# Mutating a minibinder against a toxin-antitoxin repressor

The target is the cytotoxic translational repressor of a toxin-antitoxin stability system from the Parcubacteria group.

Target sequence: MDSTEKLLRKISKDDRAILNKLTDDLQVPLLRKNMDILKLADSDYFRVRKGKFRAIFHFEGKEAIVDSVRLRNEKTYRDL

Starting binder: SRELLRRLRRYGRLTSEALREAYAELAEIRRRYGGSDSEEKERALQAAEDKAIDALDVLIPFAARHGLEDLVRALERVEERFLDAVAEVARQ

Backbone model:
Amino acid sequence: MDSTEKLLRKISKDDRAILNKLTDDLQVPLLRKNMDILKLADSDYFRVRKGKFRAIFHFEGKEAIVDSVRLRNEKTYRDL
Amino acid sequence: SRELLRRLRRYGRLTSEALREAYAELAEIRRRYGGSDSEEKERALQAAEDKAIDALDVLIPFAARHGLEDLVRALERVEERFLDAVAEVARQ
Repeated sequence: MDSTEKLLRKISKDDRAILNKLTDDLQVPLLRKNMDILKLADSDYFRVRKGKFRAIFHFEGKEAIVDSVRLRNEKTYRDL
Repeated sequence: SRELLRRLRRYGRLTSEALREAYAELAEIRRRYGGSDSEEKERALQAAEDKAIDALDVLIPFAARHGLEDLVRALERVEERFLDAVAEVARQ
């Protein structure tokens, strides 16, 4: 079970909807320009923040692939 | 490989510098804001946090992808200590 799946089991339905919208919006270039996205130095990875969520993603072609998600001020689910 | 080690050293150096700067920011926040509970303090704390966490968010997944399990665990302890320091300053 990956860390994203474990996170999804622990968050509220409302927070899950926010996370799903975040990942859907990442696929749309026009929506991305209004998001809090930063290219992480010397890497192929990007970070996006929204509310309590912080996600790391990269591109495969035109598709944004979410690599990990964490909640702000909480331990990461990387070890799960 | 030489490329793996080169990137690891670079990400490690960037992370060390980011942490040093973030801890310096925490010290300045403590001095400047003291025990206040202002929006300015919260924004400053978030900026310091982002500085360190942005660097760790490169290094930790990089180490994990390359099977460096002991390094990942060590970096997660570093992250935890830093976030504890942020929380301590927030409570001041």

Every structure and outcome here is computed, and none rests on a binding measurement.

## Glutamine 46 to glutamate, aspartate 57 to serine

Problem: What do these mutations in the binder's second helix do?

Solution: The mutant is predicted to bind far better and becomes the parent sequence. The starting binder has no reliable placement. Now Glu46 forms a salt bridge with target Arg54 and lies against target Arg72, while Ser57 rests on target Ile56. This mutant alone cannot divide the credit.

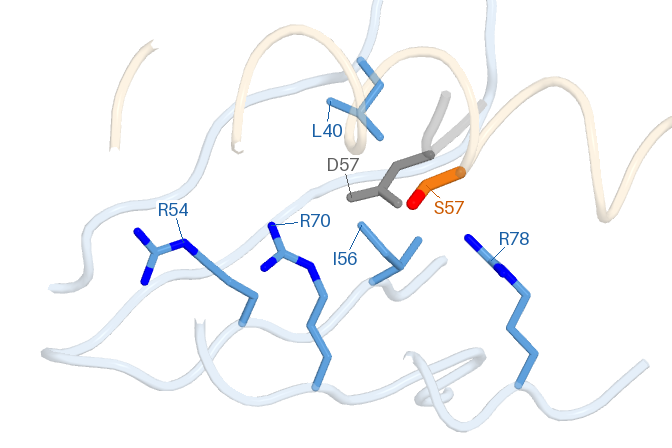
Aspartate 57 to serine near target Arg54 and Ile56, with the old side chain gray, the new orange and target residues blue. Dashes in these pictures mark polar contacts in a single prediction; the text goes by what most predictions agree on, which may be fewer bonds.

## Glutamate 42 to arginine

Problem: How does reversing this charge fare?

Solution: It is predicted to be deleterious and is dropped. Glu42 pairs with target Arg72. Arginine instead hydrogen-bonds to the backbone of target Thr76 but approaches target Arg78, which probably repels it. The binder shifts, and its Glu46 trades target Arg54 for Arg72.

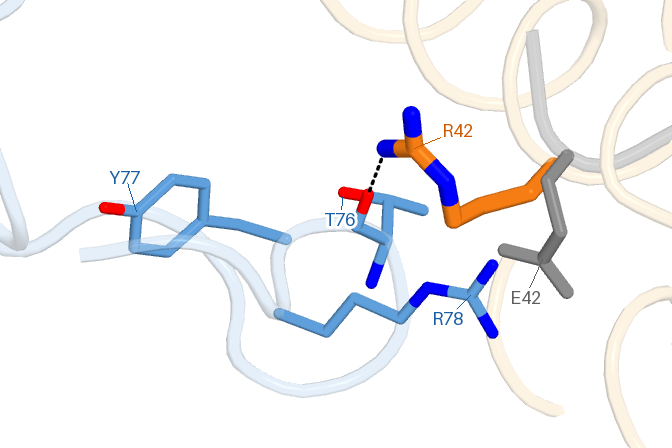
Glutamate 42 to arginine near target Thr76 and Arg78, with the parent overlaid on the new pose.

## Arginine 10 to leucine

Problem: Does the first helix need this charge?

Solution: The mutation is predicted to be neutral, so the parent sequence stays. Leucine keeps arginine's contact with target Asp42 but loses the salt bridge. A new hydrogen bond from binder Arg7 to that residue's backbone may compensate.

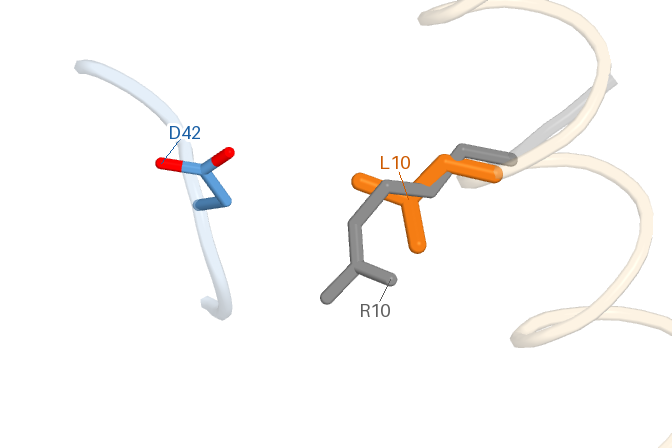
Arginine 10 to leucine beside target Asp42.

## Phenylalanine 62 to threonine

Problem: What if a small polar residue replaces this ring?

Solution: The mutant is superior by the score and becomes the parent sequence. Neither side chain touches the target consistently, but binder Val58 gains contact with target Tyr45, suggesting an indirect effect.

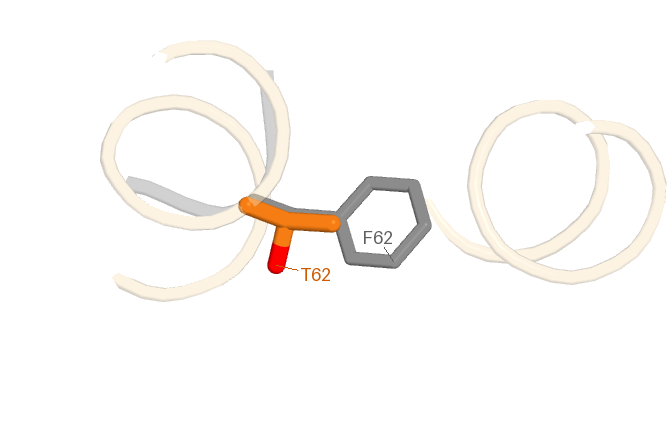
Phenylalanine 62 to threonine, with no target residue close enough to draw.

## Valine 86 to proline

Problem: How does proline suit the third helix?

Solution: By the model, this mutant is far less likely to bind, and valine stays. Val86 only grazes target Asn73, yet with proline the binder has no dependable placement. Proline cannot donate a backbone hydrogen bond and probably disrupts the helix.

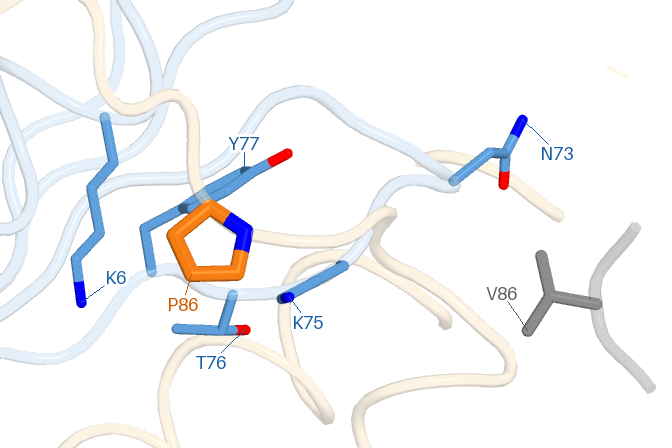
Valine 86 to proline near target Asn73, overlaid on the parent's pose.

## Glutamate 46 to arginine, valine 58 to leucine

Problem: What comes of pairing a charge reversal with a larger hydrophobic residue?

Solution: The pair is predicted to be strongly deleterious and is discarded. Position 46 loses its salt bridge to target Arg54 and puts positive charge near target Arg49, Arg72 and Arg78, and the binder shifts. Leu58 keeps valine's contacts with target Leu40, Ser43 and Tyr45. Repulsion is a plausible cause, though neither mutation is isolated.

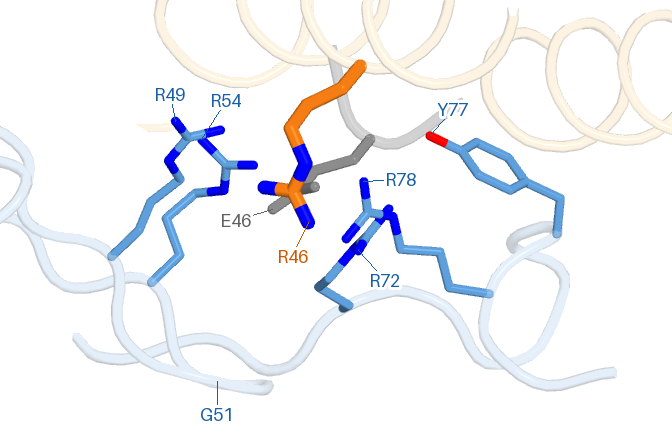
Glutamate 46 to arginine among target Arg49, Arg54, Arg72 and Arg78.

## Aspartate 50 to glutamine, glutamate 79 to aspartate

Problem: What happens when one acid is neutralized and another shortened?

Solution: The mutant is predicted to bind far worse and is set aside. Asp50 bridges target Arg49, Arg54 and Arg70, whereas glutamine merely brushes Arg47 and Arg49. Shortening Glu79 loses its hydrogen bond to target Thr76 and salt bridge to target Arg78. Either loss could matter.

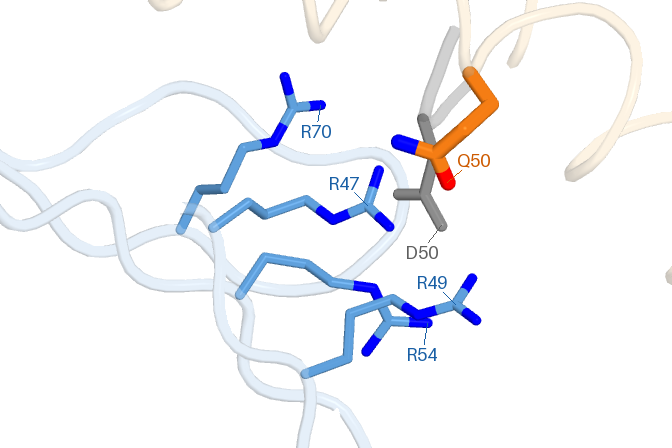
Aspartate 50 to glutamine among target Arg47, Arg49, Arg54 and Arg70.

## Aspartate 50 to glutamate

Problem: Is a longer acid equivalent here?

Solution: It is far inferior by the score, so aspartate stays. Glutamate pairs with target Arg47 and Arg49, giving up Arg54 and Arg70. With the charge unchanged, aspartate's shorter reach appears to be what fits this cluster.

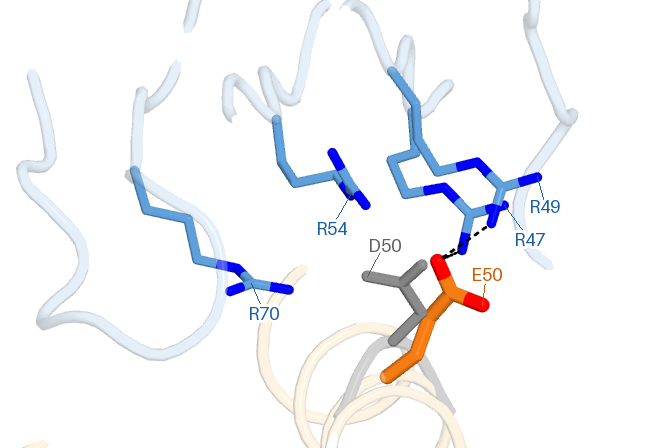
Aspartate 50 to glutamate among target Arg47, Arg49, Arg54 and Arg70.

## Aspartate 50 to methionine, serine 57 to arginine

Problem: How do two longer side chains fare?

Solution: The model makes binding far less likely, and neither is kept. Methionine lies against target Arg47 and Arg49 without aspartate's salt bridges. Position 57 leaves target Ile56 to bond with target Ser3 and Glu74 as the binder shifts. The result fits a need for Asp50, although Arg57 may contribute.

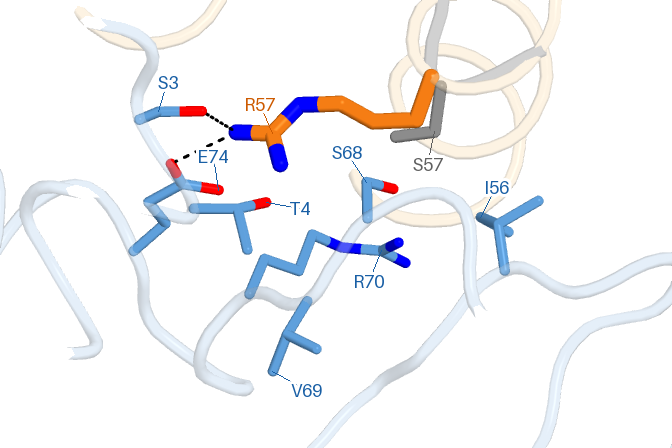
Serine 57 to arginine near target Ser3, Ile56 and Glu74, with the parent overlaid on the new pose.

## Tyrosine 11 to tryptophan

Problem: What does a larger ring do in the first helix?

Solution: The mutant is predicted to bind worse, and tyrosine remains. Both rings touch target Asp42 and hydrogen-bond to its backbone, so the contacts do not explain the difference.

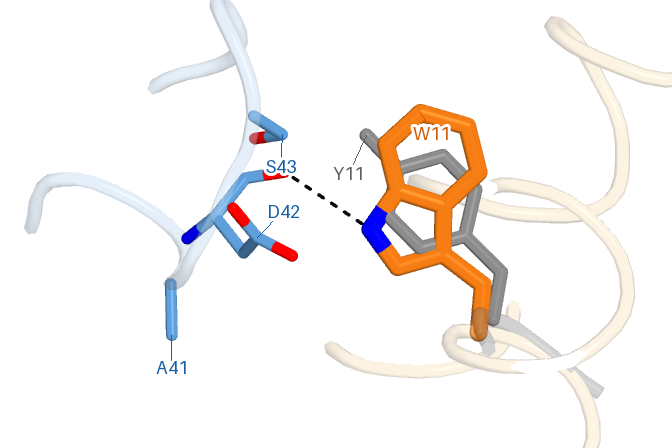
Tyrosine 11 to tryptophan beside target Asp42.

## Glutamate 46 to glutamine

Problem: What if this position regains its starting residue?

Solution: The reversal is predicted to be strongly deleterious and is not kept. Glutamine still lies against target Arg72, but the salt bridge to target Arg54 becomes a hydrogen bond. The side chains are similar in shape, which points to the charge itself.

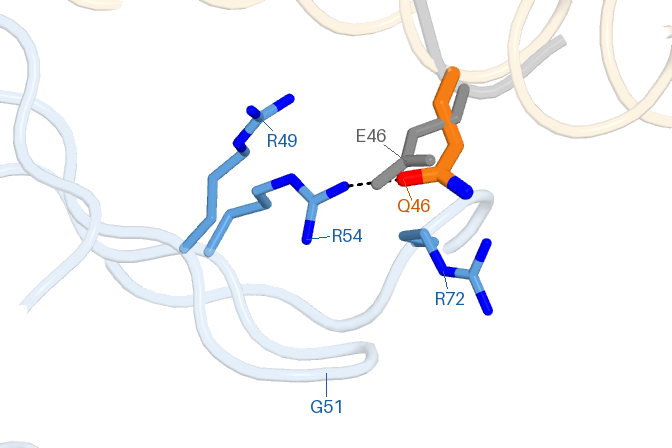
Glutamate 46 to glutamine near target Arg54 and Arg72.

## Glutamate 46 to proline, isoleucine 60 to leucine

Problem: How does the second helix respond to this pair?

Solution: Predicted binding is far worse, leaving the parent sequence unchanged. Glu46 engages target Arg54 and Arg72, and Ile60 meets target Arg78 and Leu80, but the mutant has no reliable placement. Proline removes the charge and may bend the helix, while leucine's share is unknown.

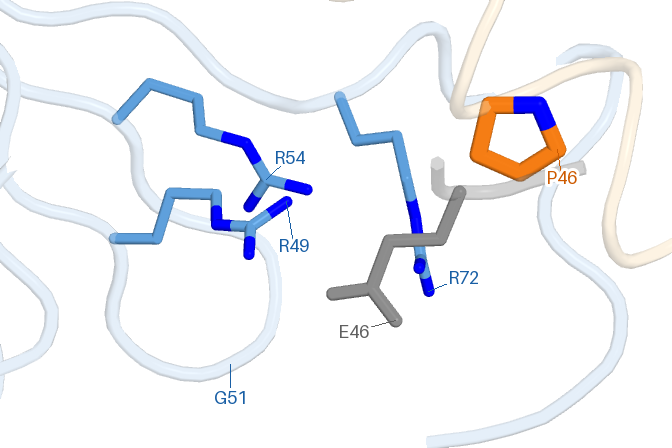
Glutamate 46 to proline near target Arg54 and Arg72.

## Glutamate 49 to aspartate

Problem: What does shortening this acid do?

Solution: It is predicted to be beneficial, giving a new parent sequence. Aspartate keeps the salt bridge to target Arg70 and the hydrogen bond to the backbone of target Asn73, while packing against Arg70 and Arg72 lapses. Binder Leu83 gains contact with target Asn73, Glu74 and Lys75, so the shorter acid may let that loop settle against the third helix.

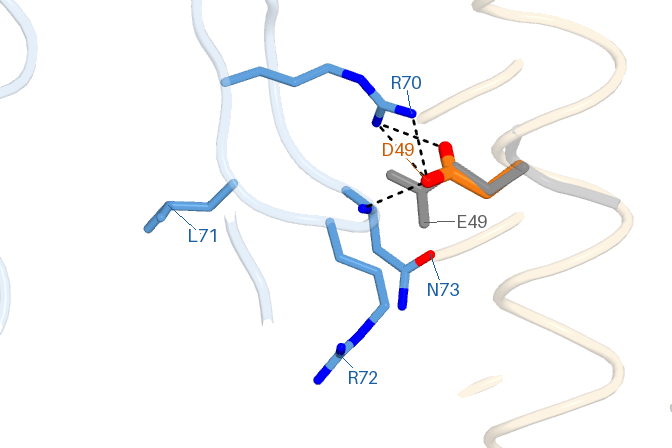
Glutamate 49 to aspartate near target Arg70, Arg72 and Asn73.

## Tyrosine 11 to serine, alanine 64 to isoleucine

Problem: What if one side chain shrinks while another grows?

Solution: The mutant is far inferior by the score and is dropped. Serine loses tyrosine's hydrogen bond to the backbone of target Asp42. Ala64 rests on target Leu80, whereas isoleucine only skims target Arg78, and binder Ile60 also loses Leu80. Either the missing bond or crowding could be responsible.

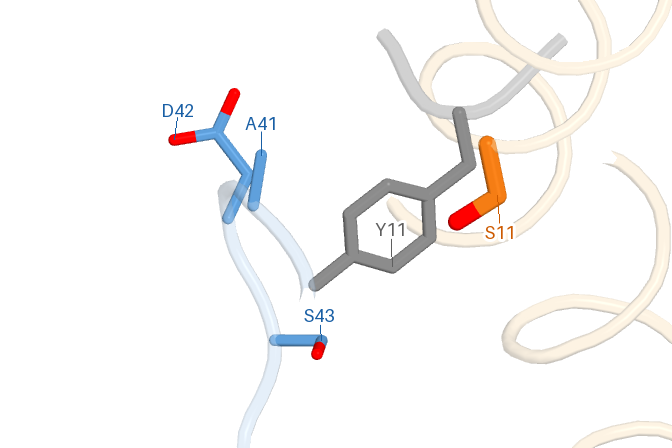
Tyrosine 11 to serine near target Asp42.

## Valine 86 to tyrosine

Problem: How does an aromatic residue suit this position?

Solution: The mutant is less likely to bind, by the model, so valine stays. Both residues touch target Asn73, but with tyrosine, binder Asp49 no longer packs against it. The ring may disturb the fit around this loop.

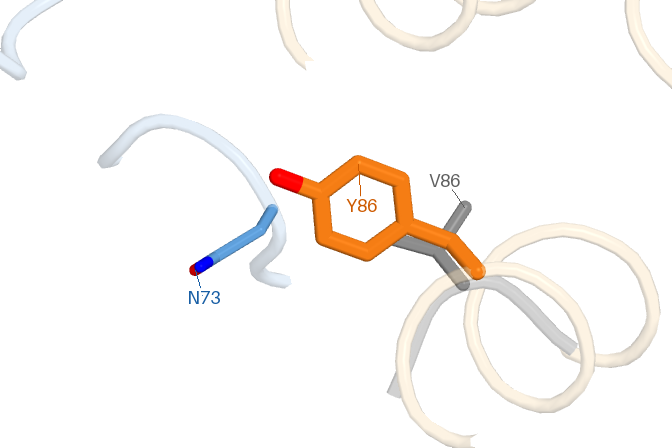
Valine 86 to tyrosine beside target Asn73.

## Glutamate 46 to phenylalanine, glutamate 79 to tyrosine

Problem: What happens when rings replace these acids?

Solution: This pair is predicted to bind far worse and is discarded. In the parent sequence, Glu46 bridges target Arg54 and Arg72, and Glu79 bonds with target Thr76 and Arg78. The mutant finds no dependable placement, probably because neutral rings cannot replace those salt bridges, though the two effects are not separated.

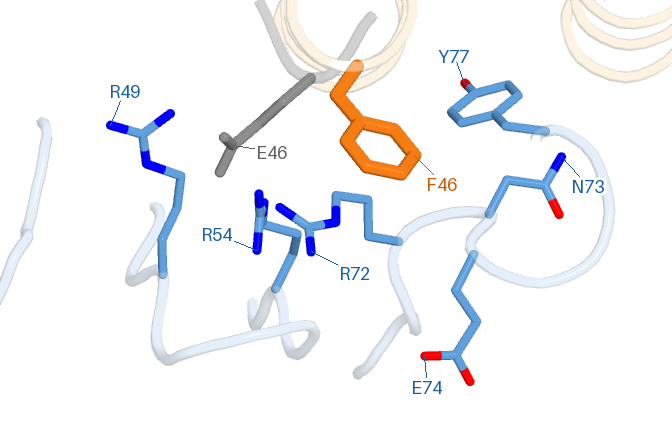
Glutamate 46 to phenylalanine near target Arg54 and Arg72.

## Serine 57 to aspartate

Problem: What does restoring the starting acid do?

Solution: It is predicted to be strongly deleterious, so serine stays. Aspartate retains contact with target Ile56 and adds salt bridges to target Arg54 and Arg78. However, binder Glu46 loses target Arg54, and binder Asp49 loses target Asn73. The extra acid seems to compete with a better arrangement.

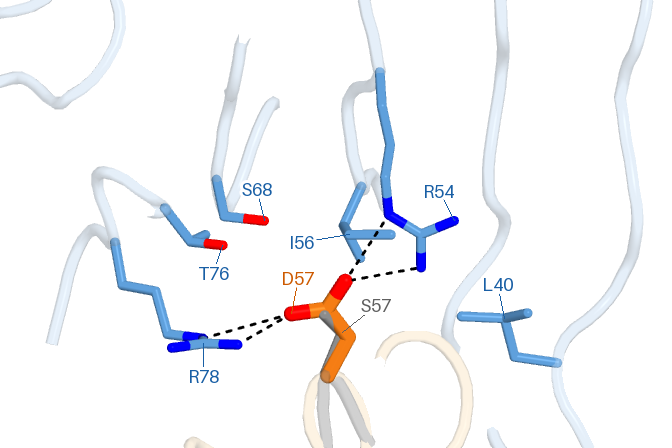
Serine 57 to aspartate near target Arg54, Ile56 and Arg78.

## The resulting binder

The best design carries glutamine 46 to glutamate, glutamate 49 to aspartate, aspartate 57 to serine and phenylalanine 62 to threonine. It is predicted to bind far better than the starting binder, with a confidently modelled interface.

Final binder: SRELLRRLRRYGRLTSEALREAYAELAEIRRRYGGSDSEEKERALEAADDKAIDALSVLIPTAARHGLEDLVRALERVEERFLDAVAEVARQ

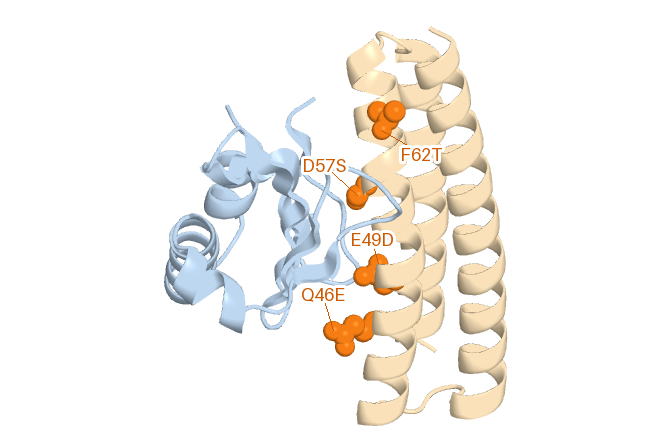
The final complex, with the target pale blue, the binder pale orange and side chains that differ from the start as orange spheres.

## What this target wants

The predictions favor precisely placed acids facing the target's arginines. On the second helix, Glu46 pairs with target Arg54 and Arg72, Asp49 with Arg70, Asp50 with Arg49, Arg54 and Arg70, and Asp54 with Arg47. On the third, Glu79 pairs with target Arg78. Aspartate outperforms glutamate at binder positions 49 and 50.

Around these acids, the model favors small, neutral Ser57 against target Ile56, and threonine over phenylalanine at 62. Binder Val58 and Pro61 cover target Tyr45, Ile60 and Ala64 meet target Leu80, and Leu83 and Val86 meet target Asn73. Binder Tyr11 bonds to the backbone of target Asp42, while the charge at position 10 appears dispensable.

The predictions argue against arginine at binder position 42, losing the charge at 46, changing Asp50, aspartate at 57, tryptophan at 11, and proline or tyrosine at 86. Even on this positive surface, an added salt bridge can cost more than it gains.